Side-chain choices in a minibinder against an actinomycete nitroreductase

The target is a nitroreductase from Actinomycetes, possibly a single domain of it: MLRFSKVPAALLRAGIPLGPLYLLESRGRRSGMMHSVPVVVFHHDDGRWLVSMYGETGWVANVRDAGTAVIRRGRRAETIHCTEVTDSRRAEVAMHLRRKFGFIPFVRAAFNANPSDGRGAFEAEQRRHPAFLIARE

The starting binder is a helical protein of 69 residues: MTDEEYAELVKEYDEEAYEAFINILKDLKKAEKYLRDRGLDDVAEELRREFREGFEEGYEEIKEELKKR

Modelled complex:
Amino acid sequence: MLRFSKVPAALLRAGIPLGPLYLLESRGRRSGMMHSVPVVVFHHDDGRWLVSMYGETGWVANVRDAGTAVIRRGRRAETIHCTEVTDSRRAEVAMHLRRKFGFIPFVRAAFNANPSDGRGAFEAEQRRHPAFLIARE
Amino acid sequence: MTDEEYAELVKEYDEEAYEAFINILKDLKKAEKYLRDRGLDDVAEELRREFREGFEEGYEEIKEELKKR
Repeated sequence: MLRFSKVPAALLRAGIPLGPLYLLESRGRRSGMMHSVPVVVFHHDDGRWLVSMYGETGWVANVRDAGTAVIRRGRRAETIHCTEVTDSRRAEVAMHLRRKFGFIPFVRAAFNANPSDGRGAFEAEQRRHPAFLIARE
Repeated sequence: MTDEEYAELVKEYDEEAYEAFINILKDLKKAEKYLRDRGLDDVAEELRREFREGFEEGYEEIKEELKKR
């Protein structure tokens, strides 16, 4: 499936956009090595959000540890400060992602909740969707 | 269904989603061209097939969501 393949990463590295996807570069907590993975970044309510589609993955742990990362498309790169949000906004941005970008197969596949389900359905799965408010350094 | 039929349905569902959908259609055209220009036609066809199949599933989902309104 393209959502788990190297093709999205290669396209982003070449500067080809693919919806809300960016290449996230983060330093591994244990190895010190730079890791690169496609992630979802989007604007909502005057903020910019970095949201995990697939749970508390390695990059989530790296961002939690470092508080910063780089998002990239091709040669354009931006260093960002990442502030994790665990209040009511976490479920809200997950709802927005599902509703606004759910026509995209890899976004739809990441959620159990349907677009019309209420906040409670998204709260039930919000641990799968860690969310960070991001700002350019 | 066609991309135009899907786009029309997405617009009825959510105006912001519609703008994102139009943009991803443009993105996909660029991605396919990039891949074919480099002789990666099989990869381009796989990308096209994966998104087409997903779009068909999404089309049915949005139809069901609109029926609930």

At the site, the target offers hydrophobic side chains from two stretches, one including L2, L11, I16 and L18, the other F101, F103, I104 and P105. Its positively charged R98, K100 and R108 lie nearby. The binder meets this surface with its second and third helices. All structures and outcomes here come from computational prediction, and none rests on a binding measurement. Every edit is to the binder, and each variant is built from and compared with the best design so far.

1. What does the added bulk of A31I+G54W do? Binder A31 touches target L11, and the backbone of G54 hydrogen-bonds to target R108. The modelled interaction stays about the same, so the starting design remains. In a shifted pose, I31 reaches target L11 and I16, and W54 lies against target F4, P8, I104 and P105. Binder Y34, however, leaves target L11 and A14, so gains and losses may cancel.

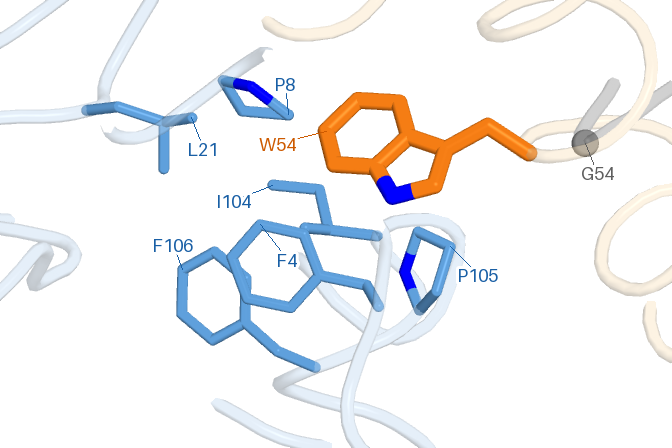
G54W among target F4, P8, I104 and P105, with the old binder laid onto the new pose, the old side chain gray, the new one orange and target residues blue. These views use one predicted model apiece and draw its polar contacts as dashes; the discussion ignores those that don't recur across predictions.

2. How does F21V fare, shrinking a helix 2 side chain that rests on target F103? It comes out level in the prediction and is not kept. Valine still reaches F103, which may be why the ring can be spared. Binder L47, E50 and F51 lose contact with target L2 at no evident cost.

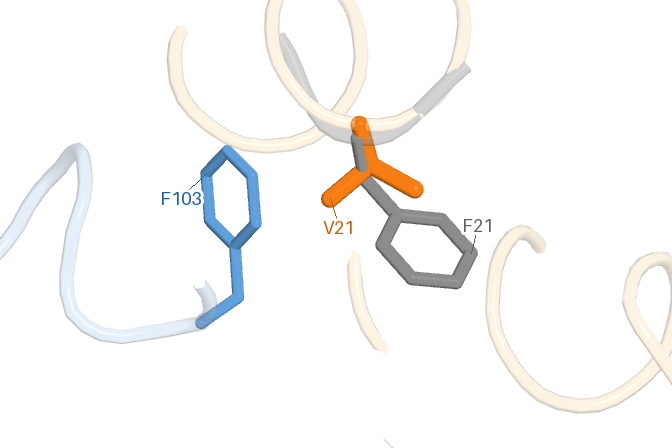
F21V beside target F103.

3. What happens when A17T+A20S adds hydroxyl groups to helix 2? Binder A17 contacts target K100 and F103, while A20 contacts target F101 and F103. The predicted effect is neutral, and both alanines stay. T17 retains only F103 and S20 only F101, but binder F51 and F55 pick up target I104 and F103, respectively, perhaps in compensation.

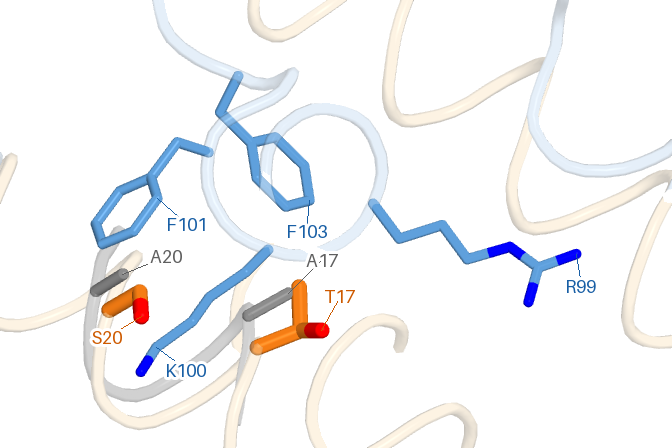
A17T+A20S with target R99, K100, F101 and F103.

4. Does length matter in E57D, which shortens a helix 3 acid that forms a salt bridge with target R108? The variant is expected to bind about as well as before and is set aside. Aspartate only grazes R108, and binder E61 also stops resting against it. This suggests that the salt bridge at position 57 contributes little.

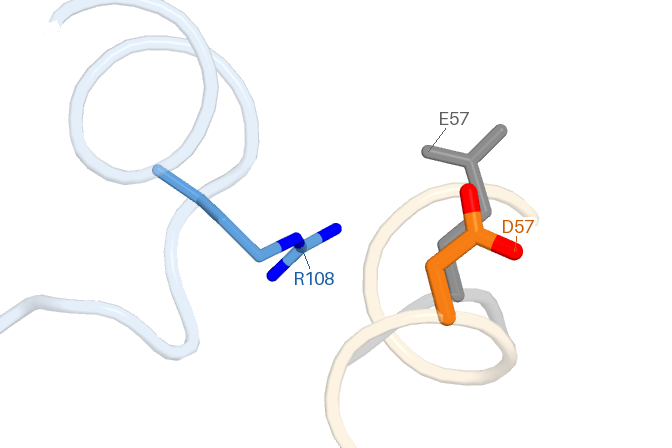
E57D next to target R108.

5. What follows from Y34V+K68L? Binder Y34 on helix 2 covers target L11, A14 and I16, while K68, near the end of helix 3, just brushes target S116. The modelled interaction gets weaker, and the pair is dropped. V34 reaches only I16, L68 remains marginal, and helix 3 loses target L2. Reduced hydrophobic cover at position 34 is a plausible cause, though neither edit is tested alone.

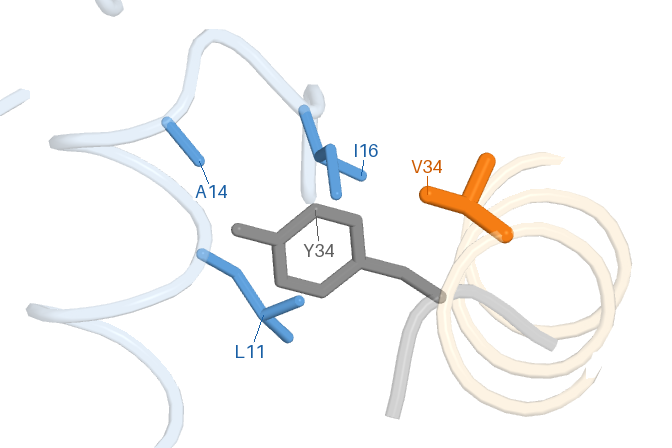
Y34V with target L11, A14 and I16.

6. What about E16D, a shorter acid where helix 2 leans on target K100? The prediction is essentially unchanged, and glutamate stays. Aspartate makes the same contact, so in this pose the extra reach seems unnecessary.

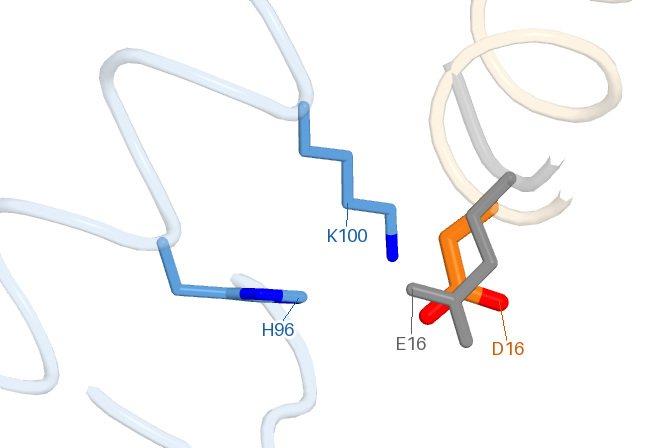
E16D near target H96 and K100.

7. How does the interface respond to L35R+E61F? Binder L35 touches target L11, while E61 forms a salt bridge with target R98 and lies against R108 and P115. The variant comes out far behind in the prediction and is discarded. The binder adopts a different pose, with R35 skimming target R99 and K100, and F61 against target A14, G15 and R75. Putting a charge at a hydrophobic contact, removing a charge pair, or both could have unsettled the original arrangement.

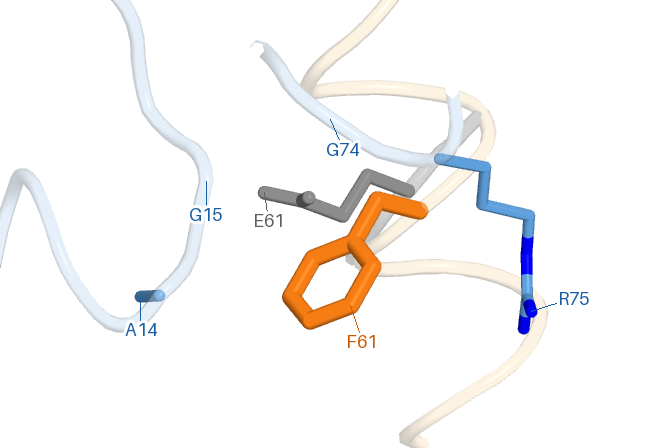
E61F with target A14, G15, G74 and R75, the old binder laid onto the new pose.

8. What comes of E50G, which removes a helix 3 side chain in contact with target L2? The modelled interaction holds steady, and the edit is not carried forward. Glycine makes no lasting contact, and binder L47 and F51 also let go of L2. As in variant 2, this end of the target appears dispensable.

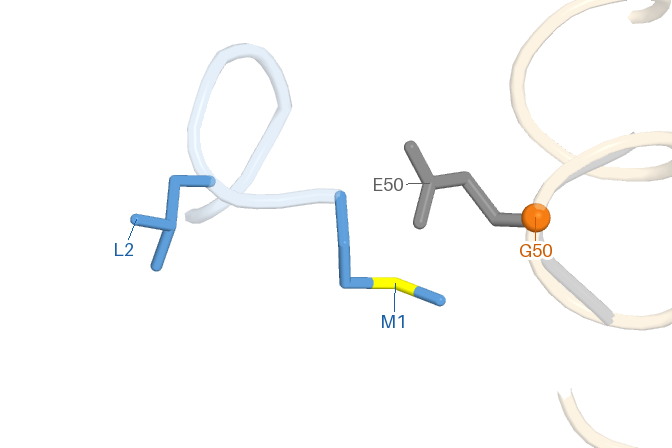
E50G near target M1 and L2.

9. What if E57L replaces the acid paired with target R108 by a hydrophobic side chain? The predicted effect is large and positive, making this the best design so far. Leucine lies against R108, probably using the arginine's nonpolar stem. Binder G54 loses its hydrogen bond to R108, but binder Y6 gains target F103, and binder E16 gains target F42 and a hydrogen bond to the backbone of H43. Since aspartate gives up the same salt bridge without benefit, the gain likely comes from leucine's packing and the accompanying adjustments.

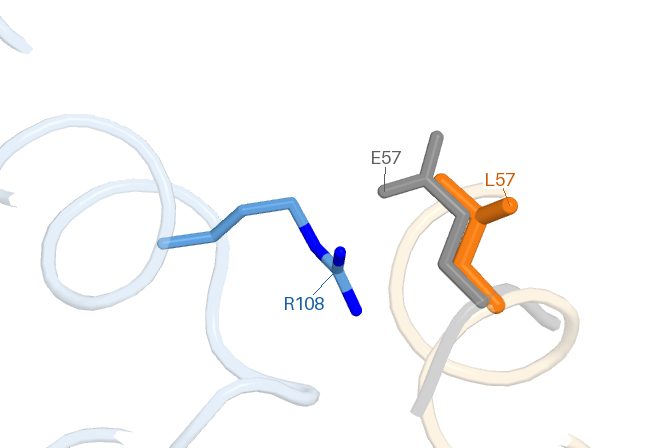
E57L beside target R108, with the old binder superimposed on the new pose.

10. What do the larger side chains of A17L+L47Y bring? Binder A17 now touches target K100, and L47 on helix 3 scarcely reaches target L11. This variant is expected to be a weaker binder and is left behind. L17 adds target F103, and Y47 meets target L2, V7, L18 and F106, yet binder E16 loses its hold on target F42 and H43. That loss may outweigh the added packing, although the two edits cannot be separated here.

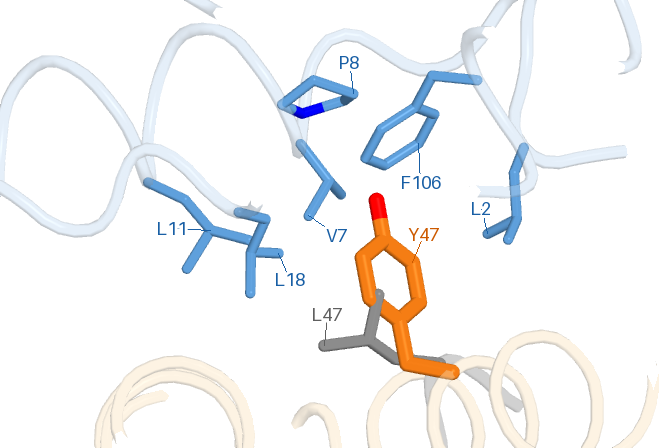
L47Y among target L2, V7, L18 and F106.

11. How does E16D+L28F play out? Binder E16 now contacts target F42 and F101, hydrogen-bonds to H43 and forms a salt bridge with K100, while binder L28 grazes target L18. The modelled interaction gets much weaker, and neither edit is kept. D16 only brushes target H96 and K100, and F28 finds no stable partner. E16D is neutral in variant 6, but glutamate has since acquired contacts that probably need its length. F28 may also share the blame.

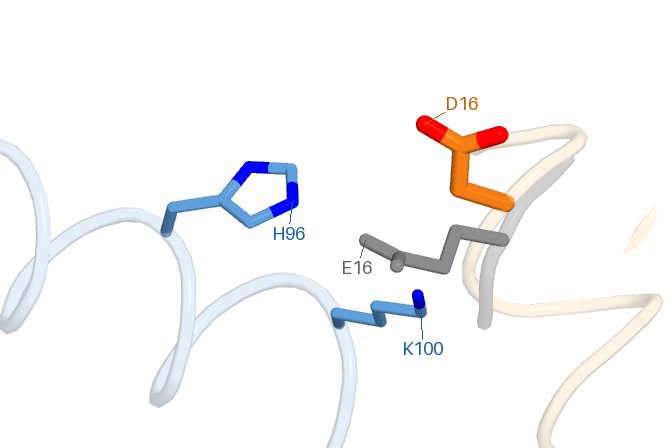
E16D near target H96 and K100, with the old binder laid onto the new pose.

12. What does A17S do on its own, at the alanine beside target K100? It comes out behind in the prediction, so alanine stays. Serine hydrogen-bonds to the backbone of K100 and touches target F103, but binder E16 again parts from target F42 and H43. Both serine and leucine at position 17 coincide with this loss, whereas threonine is tolerated in variant 3, before those contacts exist. Alanine may therefore help its neighbor sit in place.

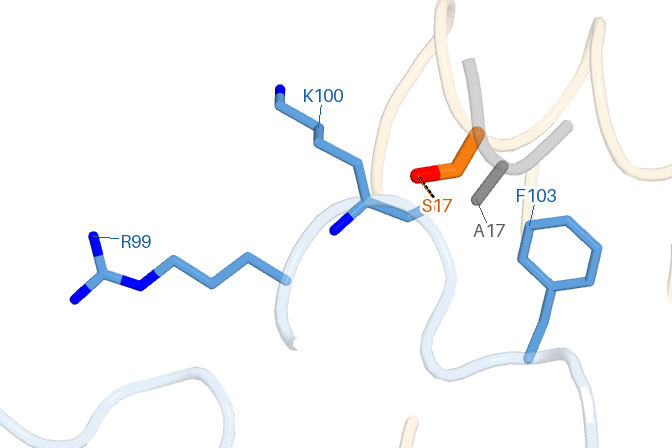
A17S with target R99, K100 and F103, the old binder overlaid on the new pose.

13. What is the effect of removing a charge with D27N? Binder D27 on helix 2 lies along target I16, P17 and L18 and hydrogen-bonds to the backbone of L18. The modelled interaction gets stronger, and this becomes the best design so far. Asparagine stays against I16 and P17 and bonds to the backbone of P17 instead. An amide can donate a hydrogen bond to a backbone carbonyl and is easier to bury than a carboxylate, which likely suits this nonpolar loop.

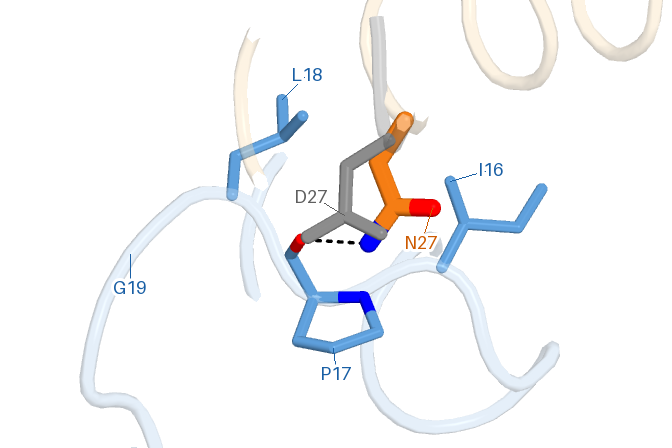
D27N along target I16, P17, L18 and G19.

14. Where does I24L+A31E lead? Binder I24 bridges target L18, G19, F103 and I104, and A31 sits against target L11 and L18. The predicted effect is strongly negative, and the pair is rejected. In a different pose, L24 keeps only L18, while E31 ends up at target F103. A charge facing two leucines is a likely problem, but the altered branching at position 24 could matter too.

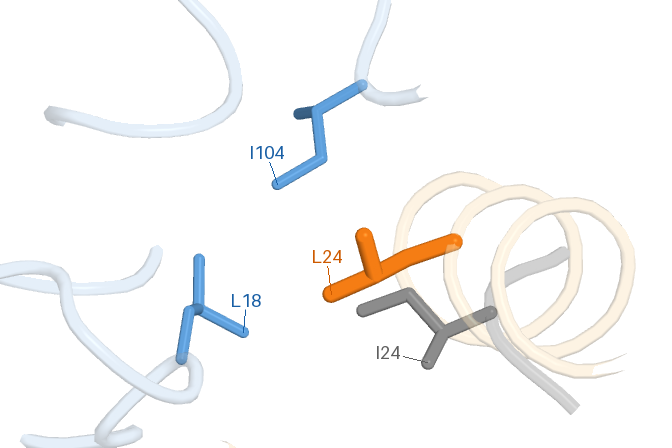
I24L with target L18 and I104, the old binder laid onto the new pose.

15. Does V10L make a difference at a helix 1 position with no consistent target contact? It finishes about even in the prediction, and valine remains. Leucine reaches target F103, but binder I24 loses that same ring, so one contact may simply replace another.

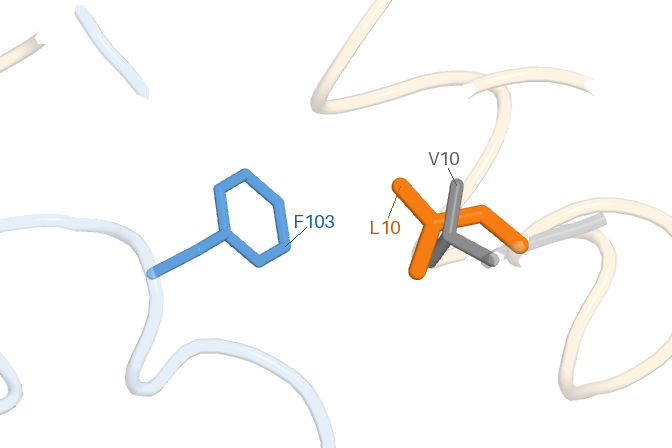
V10L beside target F103.

16. What happens when D14K reverses the charge of a binder loop residue that forms a salt bridge with target K100? The result is expected to be a weaker binder, so aspartate is retained. Lysine has no lasting contact with the target, and binder E65 loses target R99 and P115. The broken charge pair, perhaps with repulsion from this basic patch, is the likely explanation.

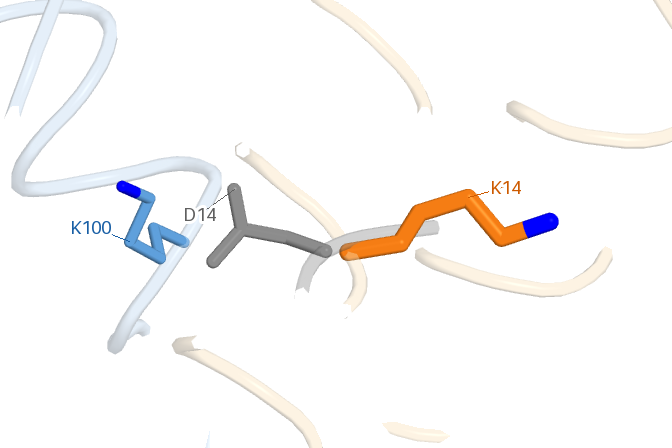
D14K near target K100.

17. How does Y6F+A31Y compare? Binder Y6 on helix 1 rests on target F103, and A31 touches target L11 and L18. The variant comes out ahead in the prediction and becomes the best design so far. F6 keeps F103, while Y31 spreads across target P8, L11, I16 and L18 and hydrogen-bonds to the backbone of I16. That mix of broad packing and a polar bond, not seen with isoleucine or glutamate here, may explain the gain, though neither edit is isolated.

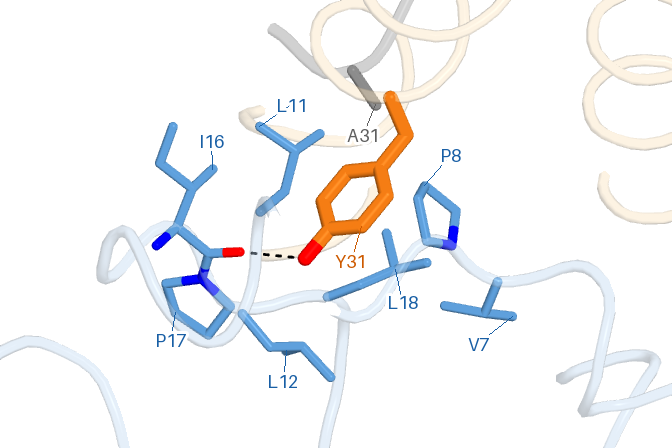
A31Y among target P8, L11, I16 and L18.

18. What does K68R change, where the binder's lysine lies close to the similarly charged target R99? The predicted effect is negligible, and lysine stays. Arginine leaves a positive charge near R99, so the local electrostatics probably change little.

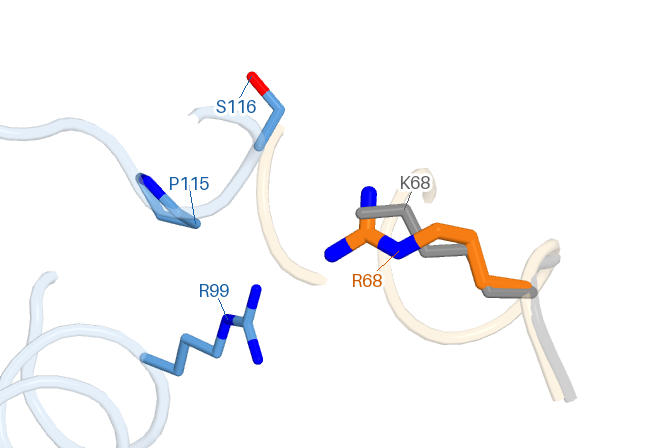
K68R near target R99, P115 and S116.

The best design overall is variant 17, which carries Y6F+D27N+A31Y+E57L. It comes out far ahead of the start in the prediction, and its interface is modelled with confidence.

Its sequence is: MTDEEFAELVKEYDEEAYEAFINILKNLKKYEKYLRDRGLDDVAEELRREFREGFELGYEEIKEELKKR

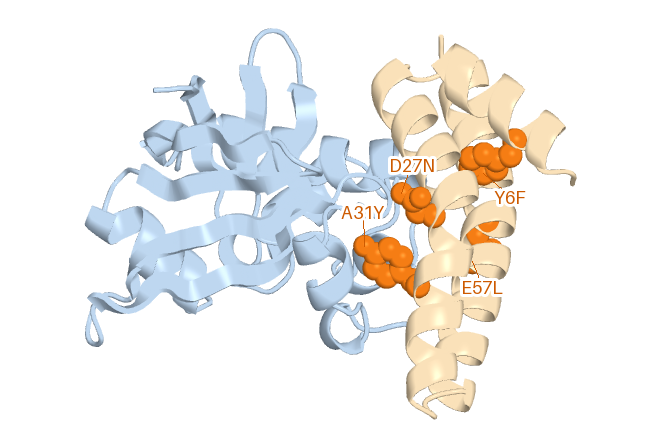
The whole final complex, with the target pale blue, the binder pale orange and the side chains that differ from the start as orange spheres.

What, then, does this target want from a binder? The predictions favor leucine at binder position 57 against target R108, and a neutral amide at 27 for the backbone of target P17. Each is supported by an edit made alone. They also favor tyrosine at binder 31, over target P8, L11, I16 and L18, together with phenylalanine at 6 against target F103. Binder I24 and Y34 extend this hydrophobic cover, though the evidence for both comes from paired edits.

Around the target's basic residues, the predictions favor keeping particular acids: binder D14 for target K100, and probably E61 for target R98 and R108. Position 16 appears to need the length of glutamate to reach target F42 and H43, with a small alanine beside it at 17.

The predictions argue against a positive charge at binder 14 and, less certainly, against charges at 31 or 35 and a small side chain at 34. They give little weight to contacts with target L2, and they do not favor extra bulk that gains contacts in one place while giving them up in another.